# Designing a minibinder against a bacterial YCII-related protein

A tryptophan in a loop was the most distinctive residue of this site on the target, a bacterial YCII-related domain-containing protein. All structures and binding outcomes here were computed by scoring modelled interfaces, and none was measured.

Target sequence: MRIICLLLLGTFLATPGFAQGNSVAGQEEPLPLPTEWETYYVMLIRPGPVVEWQNEALQELMNDHIQYQLRLQADGRAIAAGGVAPDSTAAAPLVGFTLLRASSLEEAKLWAEADPAVAAGRFSAEVRTWYVPAGRLSRRD

Starting minibinder, 64 residues: MERLIRAFEELLERVERVEVDPDAEEEIKFPAKGIVVEVQNEAQRQQAIKALRGMIRYLREKRQ

Co-folded model of the target and the binder:
């Protein structure tokens, strides 16, 4: 617990004598602190070094990529996957994000590397560990 | 398909041979009919080599 979180006063000055029952209604109560955490893995997708144009054979690669991402979701390995609108000012903008439910970082990296667009270098993938308070994500039962 | 695979093989060969100036600020483009590989530094050259090998492997597997 950060006892000194009140930087202005260091120690909160007690105001004795105001314990009346007519305090302003609607004052927000502090939200409870998390006591348990869940681990997920995020697959961050950026353009790879091969910049394609409109080529039909390379369109098949993109279709395989989409099918792979859909399969991850259909069999419960991904909670969500989607495109990210690129920041036109970034050198290597994020273009996709997939939230993975893997048992380890190593497993998540294997799943990311198995994406045919990643394996073929059309995209690059970075996999990071994401810690979130337990019970905050929607669950499919 | 054979023509596309050959285009990527030629791209790989050119990227493998290029000498990247560490002080250069502009990308080196390697065009081949509807495909461009952009390389600015040695790290990007290594990434491009890996990607081109992966693409060639993918296309060879699709040919079968």
């Amino acid at each position: 617990m950060r006892i000194i979180c009140l930087l202005l006063l260091g120690t909160f000055l007690a105001t004795p004598g105001f314990a009346q029952g007519n305090s302003v209604a609607g004052q927000e109560e502090p939200l409870p602190l998390p006591t348990e955490w869940e681990t997920y893995y995020v697959m961050l997708i950026r353009p790879g070094p091969v910049v394609e144009w409109q080529n039909e054979a390379l369109q098949e690669l993109m279709n395989d990529h989409i099918q792979y991402q859909l399969r991850l979701q259909a069999d419960g390995r991904a909670i969500a996957a989607g495109g990210v609108a690129p920041d036109s000012t970034a050198a290597a903008p994020l273009v996709g994000f997939t939230l993975l439910r893997a048992s380890s970082l190593e497993e998540a990296k294997l799943w990311a590397e198995a994406d045919p667009a990643v394996a073929a270098g059309r995209f690059s993938a970075e996999v990071r560990t994401w810690y979130v308070p337990a019970g905050r994500l929607s669950r499919r039962d | 398909m054979e023509r596309l695979i050959r285009a990527f093989e030629e791209l790989l060969e050119r990227v493998e041979r290029v000498e990247v100036d560490p002080d250069a600020e502009e990308e080196i483009k390697f065009p081949a009919k509807g495909i461009v590989v952009e390389v600015q530094n040695e790290a990007q050259r290594q990434q491009a080599i890996k990607a081109l090998r992966g693409m060639i492997r993918y296309l060879r597997e699709k040919r079968q």

In the starting model, binder Gly34 and Val36 formed backbone hydrogen bonds with that tryptophan, Trp53, and with target Val51, respectively. The binder's second helix lay against hydrophobic residues and reached the target's acidic Glu60 and Asp64. Each step made one or more swaps in the incumbent, the best design so far.

Step 1. Ala48Ile + Leu52Pro scored far below the incumbent. In the binder's second helix, Ala48 had rested on target Pro49 and Leu52 had grazed target Val50. The variant had no reliable pose. Proline may have disrupted the helix, or isoleucine may have crowded Pro49.

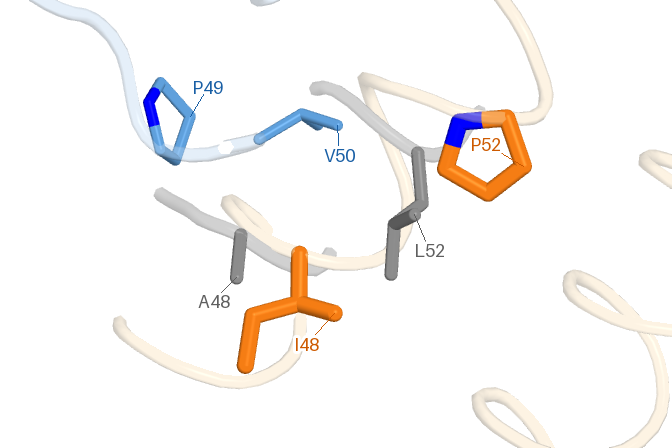
Ala48Ile + Leu52Pro near target Pro49 and Val50, with old side chains gray, new ones orange and target residues blue. Here and below, any dashes link polar atoms that lie close in one sampled model; a bond that most other predictions lack is treated as absent in the text.

Step 2. Tyr58Arg was predicted to impair binding. This second-helix tyrosine had leaned on target Leu61 and hydrogen-bonded to Asp64. Arginine could in principle pair with that acid, but the variant could not be placed confidently, leaving the loss unexplained.

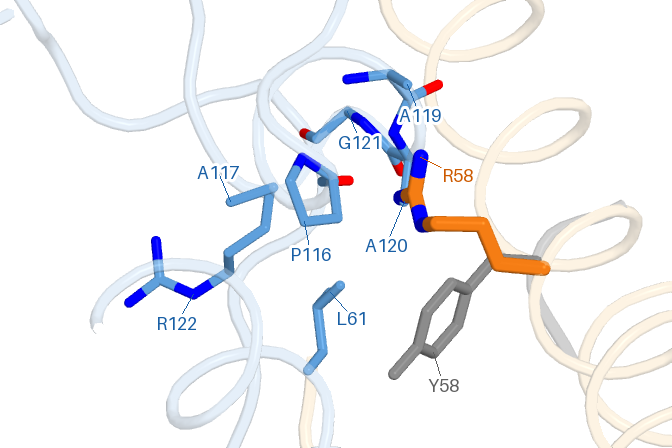
Tyr58Arg, overlaid on the earlier pose, near target Leu61, Pro116 and Ala120.

Step 3. Leu52Ser was predicted to be tolerated, scoring about level with the incumbent, and was not kept. The faint contact with target Val50 disappeared. Leucine thus seemed dispensable, so its removal alone probably did not explain step 1.

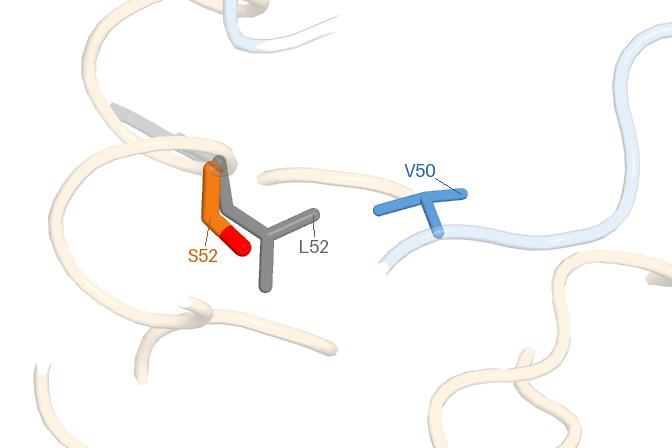
Leu52Ser beside target Val50.

Step 4. Computed binding went down with Met55Lys + Lys62Arg. On the second helix, Met55 had nestled among target Leu58, Leu61 and Ala120, while Lys62 formed salt bridges with Glu60 and Asp64. No dependable pose remained. Burying a charge at position 55 was a plausible cause, though the swaps were not separated.

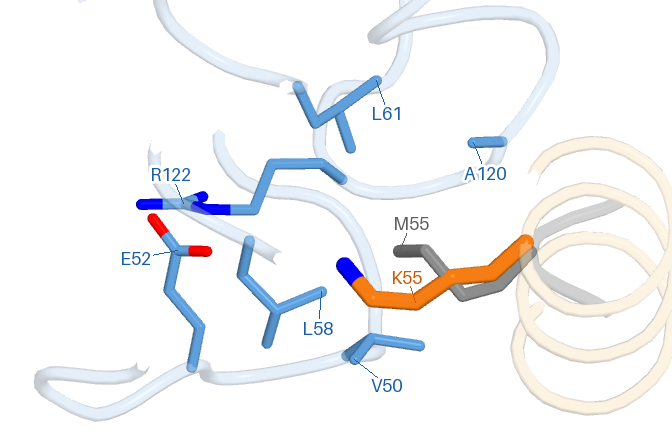
Met55Lys, overlaid on the earlier pose, among target Leu58, Leu61 and Ala120.

Step 5. Gly34Leu + Val36Glu was inferior by the score. The binder's loop glycine and second-strand valine had both bonded to the target's backbone, and the variant's placement was uncertain. Side chains may matter even for such bonds, since glycine permits unusual turns and valine favors strands.

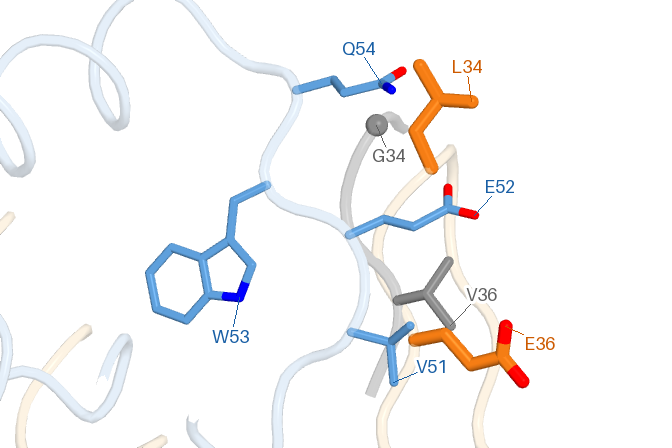
Gly34Leu + Val36Glu alongside target Val51 through Gln54.

Step 6. Leu4Ile left computed binding essentially unchanged, and the incumbent stayed. In the first helix, leucine had only brushed target Asn55 and Ala57. Isoleucine settled against Asn55, apparently to little benefit.

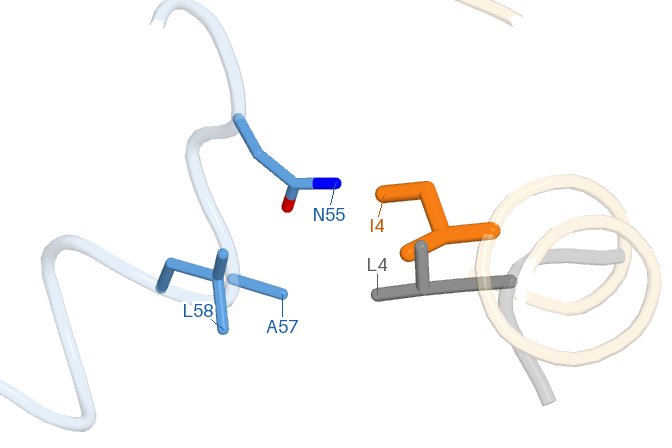
Leu4Ile near target Asn55, Ala57 and Leu58.

Step 7. Lys62Asn was predicted to be severely damaging. Lysine had paired with target Glu60 and Asp64, whereas the variant lacked a trustworthy pose. Asparagine is shorter and neutral, suggesting that this acidic patch called for reach and positive charge.

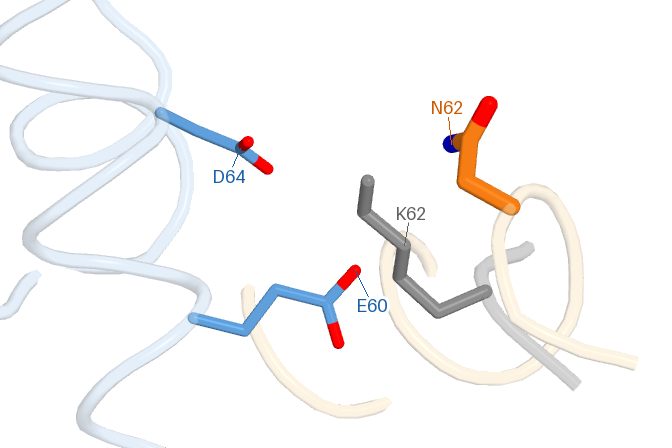
Lys62Asn, overlaid on the earlier pose, with target Glu60 and Asp64.

Step 8. Met55Trp + Arg57Leu scored far below the incumbent. Met55 had occupied a hydrophobic patch, while its helix neighbor Arg57 only skimmed target Ala119. Tryptophan may have been too bulky, but with paired swaps and no reliable pose, the cause remained open.

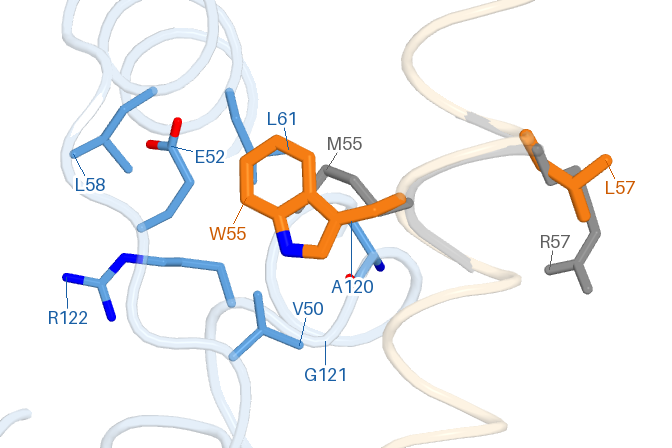
Met55Trp + Arg57Leu near target Leu58, Leu61 and Ala120.

Step 9. Ala51Gly + Gly54Tyr scored far above the incumbent and replaced it. In the second helix, position 51 gave up its packing against target Pro49 and Gly121, while Tyr54 covered Ala119 and Ala120, which glycine had scarcely reached. Small alanines plausibly offered the ring a flat, nonpolar seat. Binder Glu38 and Gln47 gained hydrogen bonds to the backbones of target Pro49 and Phe123, respectively, although Lys62 lost its bridge to Asp64.

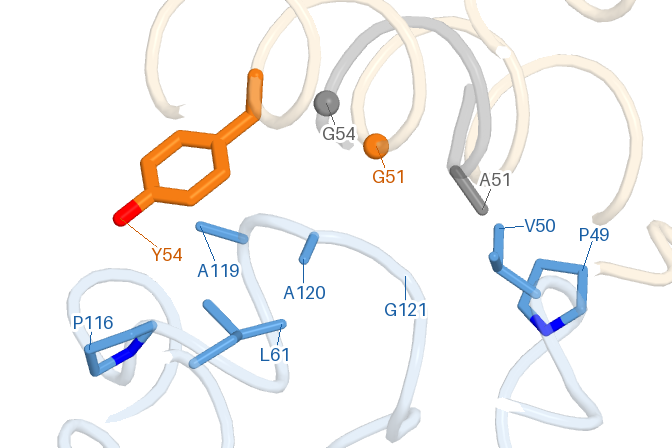
Ala51Gly + Gly54Tyr with target Pro49, Ala119, Ala120 and Gly121.

Step 10. Phe8Trp was predicted to impair binding. From the first helix, phenylalanine had touched target Trp53 and Leu58, but tryptophan held no lasting contact, perhaps because its larger ring did not fit. Binder Glu38 also came near the like-charged target Glu52.

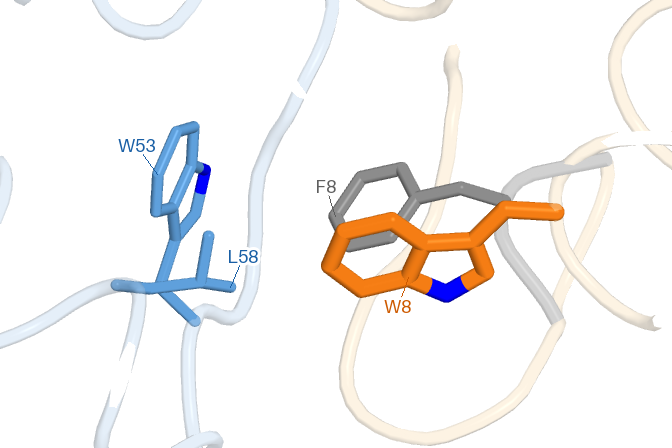
Phe8Trp beside target Trp53 and Leu58.

Step 11. Glu27Pro + Lys33Gly was predicted to be advantageous, and both swaps were carried forward. Neither loop position had engaged the target steadily. Pro27 still did not, but the Gly33 backbone hydrogen-bonded to target Asn55. Binder Ile35 and Met55 also gained contact with target Val50, and Tyr54 with Leu61. Either swap may have helped by reshaping a loop.

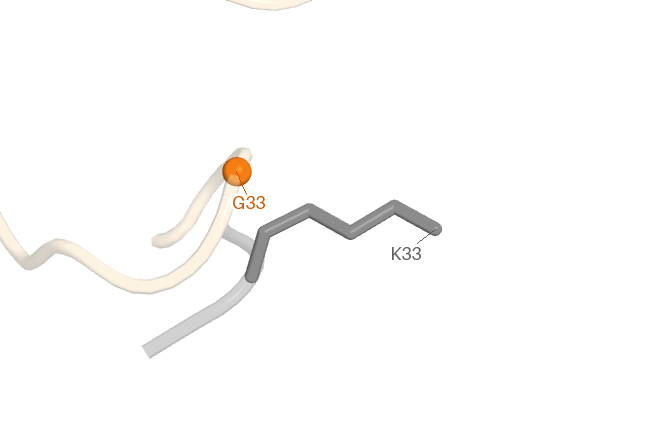
Lys33Gly, with no target residue close enough to draw.

Step 12. Computed binding fell sharply with Ile35Arg + Met55Leu. Strand residue 35 lost its hold on target Val50, and neighboring hydrogen bonds to Asn55 and Gln54 vanished. Met55 had reached target Val50, Trp53, Leu58 and Ala120, whereas leucine kept only Ala120. Either loss of hydrophobic contact could have been responsible.

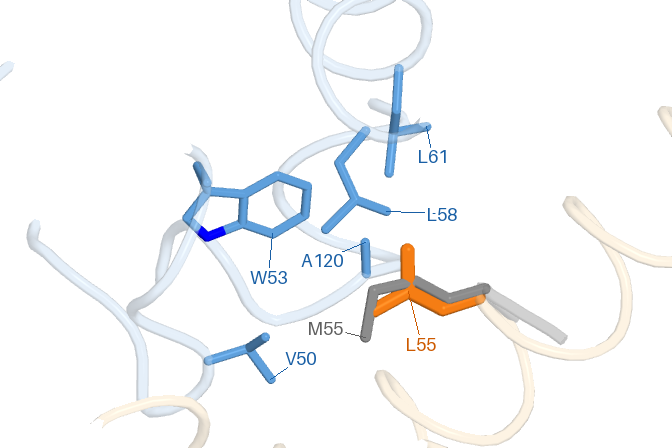
Met55Leu among target Val50, Trp53, Leu58 and Ala120.

Step 13. Leu4Pro + Gln47Leu was far inferior by the score. Position 4 loosened from target Asn55. In the second helix, Leu47 retained contact with target Pro49 but lost Gly121, Ser124 and the hydrogen bond to Phe123, which its nonpolar side chain could not make. Proline may also have disturbed the first helix.

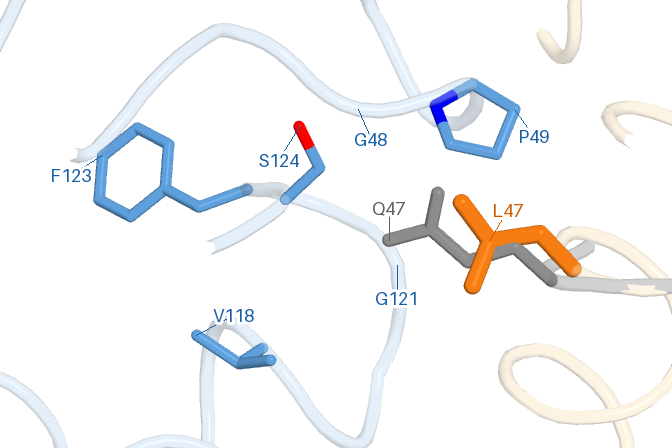
Gln47Leu near target Pro49, Gly121, Phe123 and Ser124.

Step 14. Tyr58Arg was predicted to improve binding and joined the incumbent. Arginine kept the packing against target Leu61 and traded a hydrogen bond to its backbone for a salt bridge with Asp64. Binder Phe8 and Ile35 gained contact with Trp53, while contacts with target Asn55 lapsed. This same swap had lowered the score in step 2. Perhaps the intervening changes positioned it better, or Lys62's departure left Asp64 available.

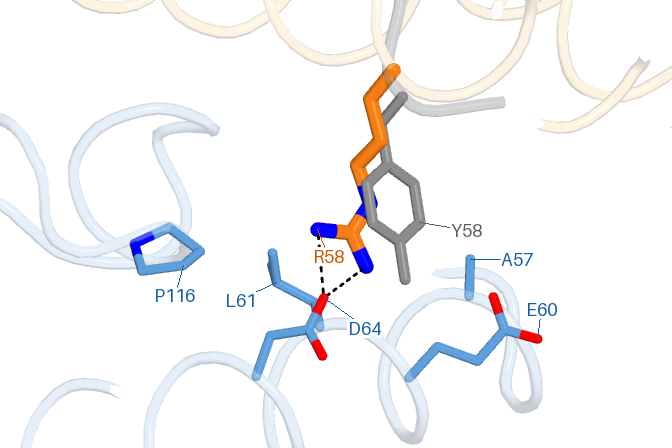
Tyr58Arg with target Glu60, Leu61 and Asp64.

Step 15. Ile35Arg + Glu38Asp was predicted to be highly damaging. Arg35 gave up isoleucine's packing against target Trp53 and Gln54. The shorter Asp38 kept its backbone bond to Pro49 but no longer touched Val51, and binder Gly34 and Val36 lost contacts too. Ile35Arg was a suspect after step 12, though neither step isolated it.

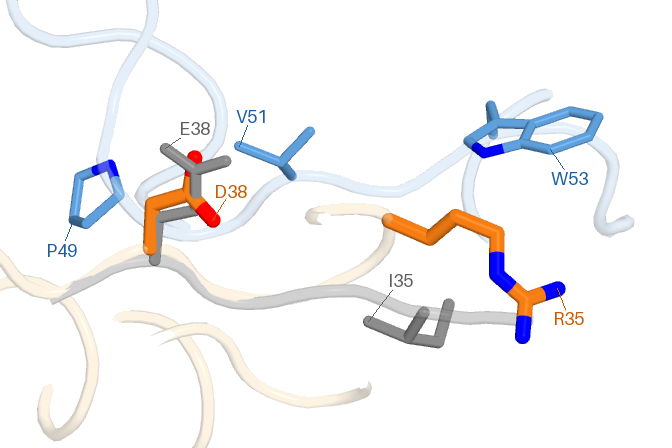
Ile35Arg + Glu38Asp near target Pro49, Val51 and Trp53, with the old binder overlaid on the new pose.

Step 16. Met55Leu + Arg58Phe scored below the incumbent. Leu55 preserved contact with target Trp53 and Ala120 and added Leu58. Phe58 lay against target Leu58, Glu60 and Leu61 but could not bridge to Asp64. The extra packing may not have repaid that loss, or that of binder Val36's backbone bond to Glu52.

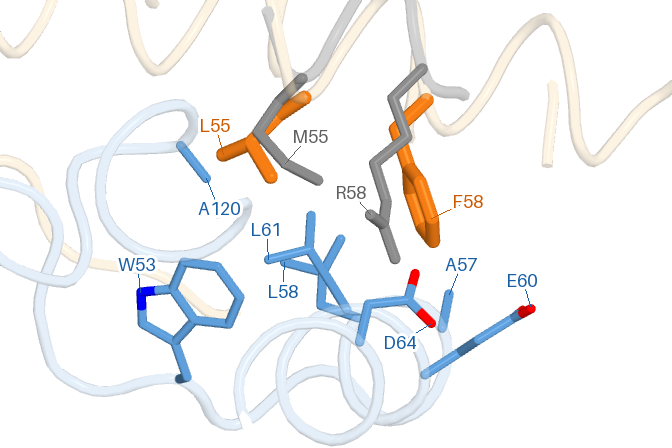
Met55Leu + Arg58Phe with target Trp53, Leu58, Leu61 and Asp64.

Step 17. With Tyr54Gly, computed binding went down steeply. Packing against target Ala119 and Ala120 dwindled to a faint touch on Ala119, and binder Gln47 lost its bond to Phe123. This reversal isolated the tyrosine's importance, while leaving Gly51's own contribution unknown.

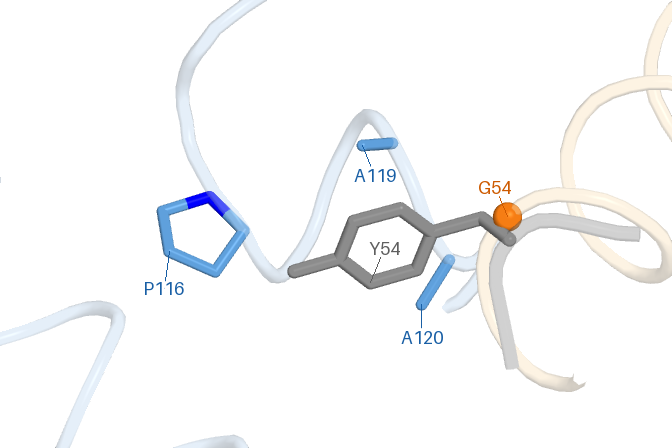
Tyr54Gly beside target Pro116, Ala119 and Ala120.

Step 18. Val36Tyr was inferior by the score. Both residues packed against target Val51 and Glu52 and bonded to their backbones, so the contacts did not explain the difference.

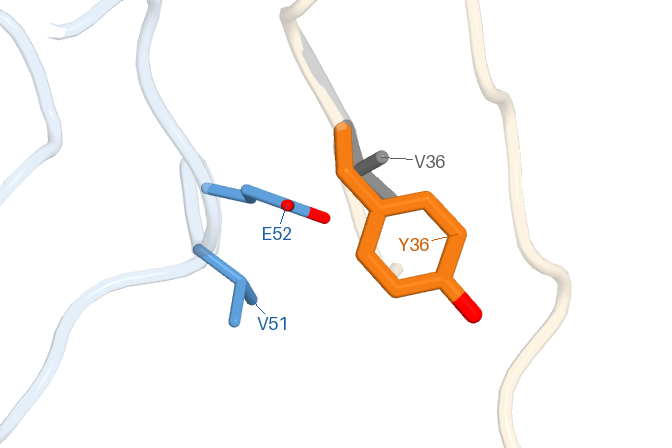
Val36Tyr alongside target Val51 and Glu52.

The best design came from step 14, carried Glu27Pro + Lys33Gly + Ala51Gly + Gly54Tyr + Tyr58Arg, and scored far above the start, with a confidently predicted interface.

Final sequence: MERLIRAFEELLERVERVEVDPDAEEPIKFPAGGIVVEVQNEAQRQQAIKGLRYMIRRLREKRQ

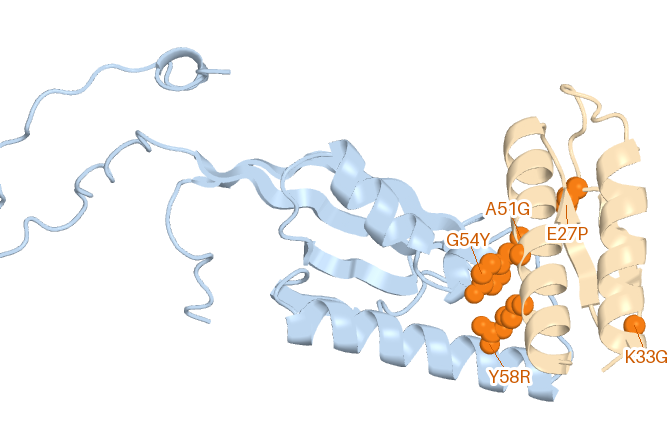
The final complex, with the target pale blue, the binder pale orange and side chains that differ from the start as orange spheres.

The predictions favored a binder that paired its backbone, through positions 34, 36 and 38, with the target loop from Pro49 to Gln54, and set hydrophobic Phe8, Ile35 and Met55 against target Trp53. Along the second helix, they favored tyrosine at 54 over target Ala119 and Ala120, and long, positive side chains at 58 and 62 facing Asp64 and Glu60. Single swaps supported those three choices, although Arg58 helped only in the later background. Evidence for a hydrogen-bonding glutamine at 47, isoleucine at 35 and a flexible, nonpolar methionine at 55 came only from paired swaps.

The predictions disfavored larger rings at 8, tyrosine at 36, glycine at 54 and a short, neutral residue at 62. More tentatively, they argued against prolines in the helices, charges at 35, 36 or 55, and extra bulk at 55.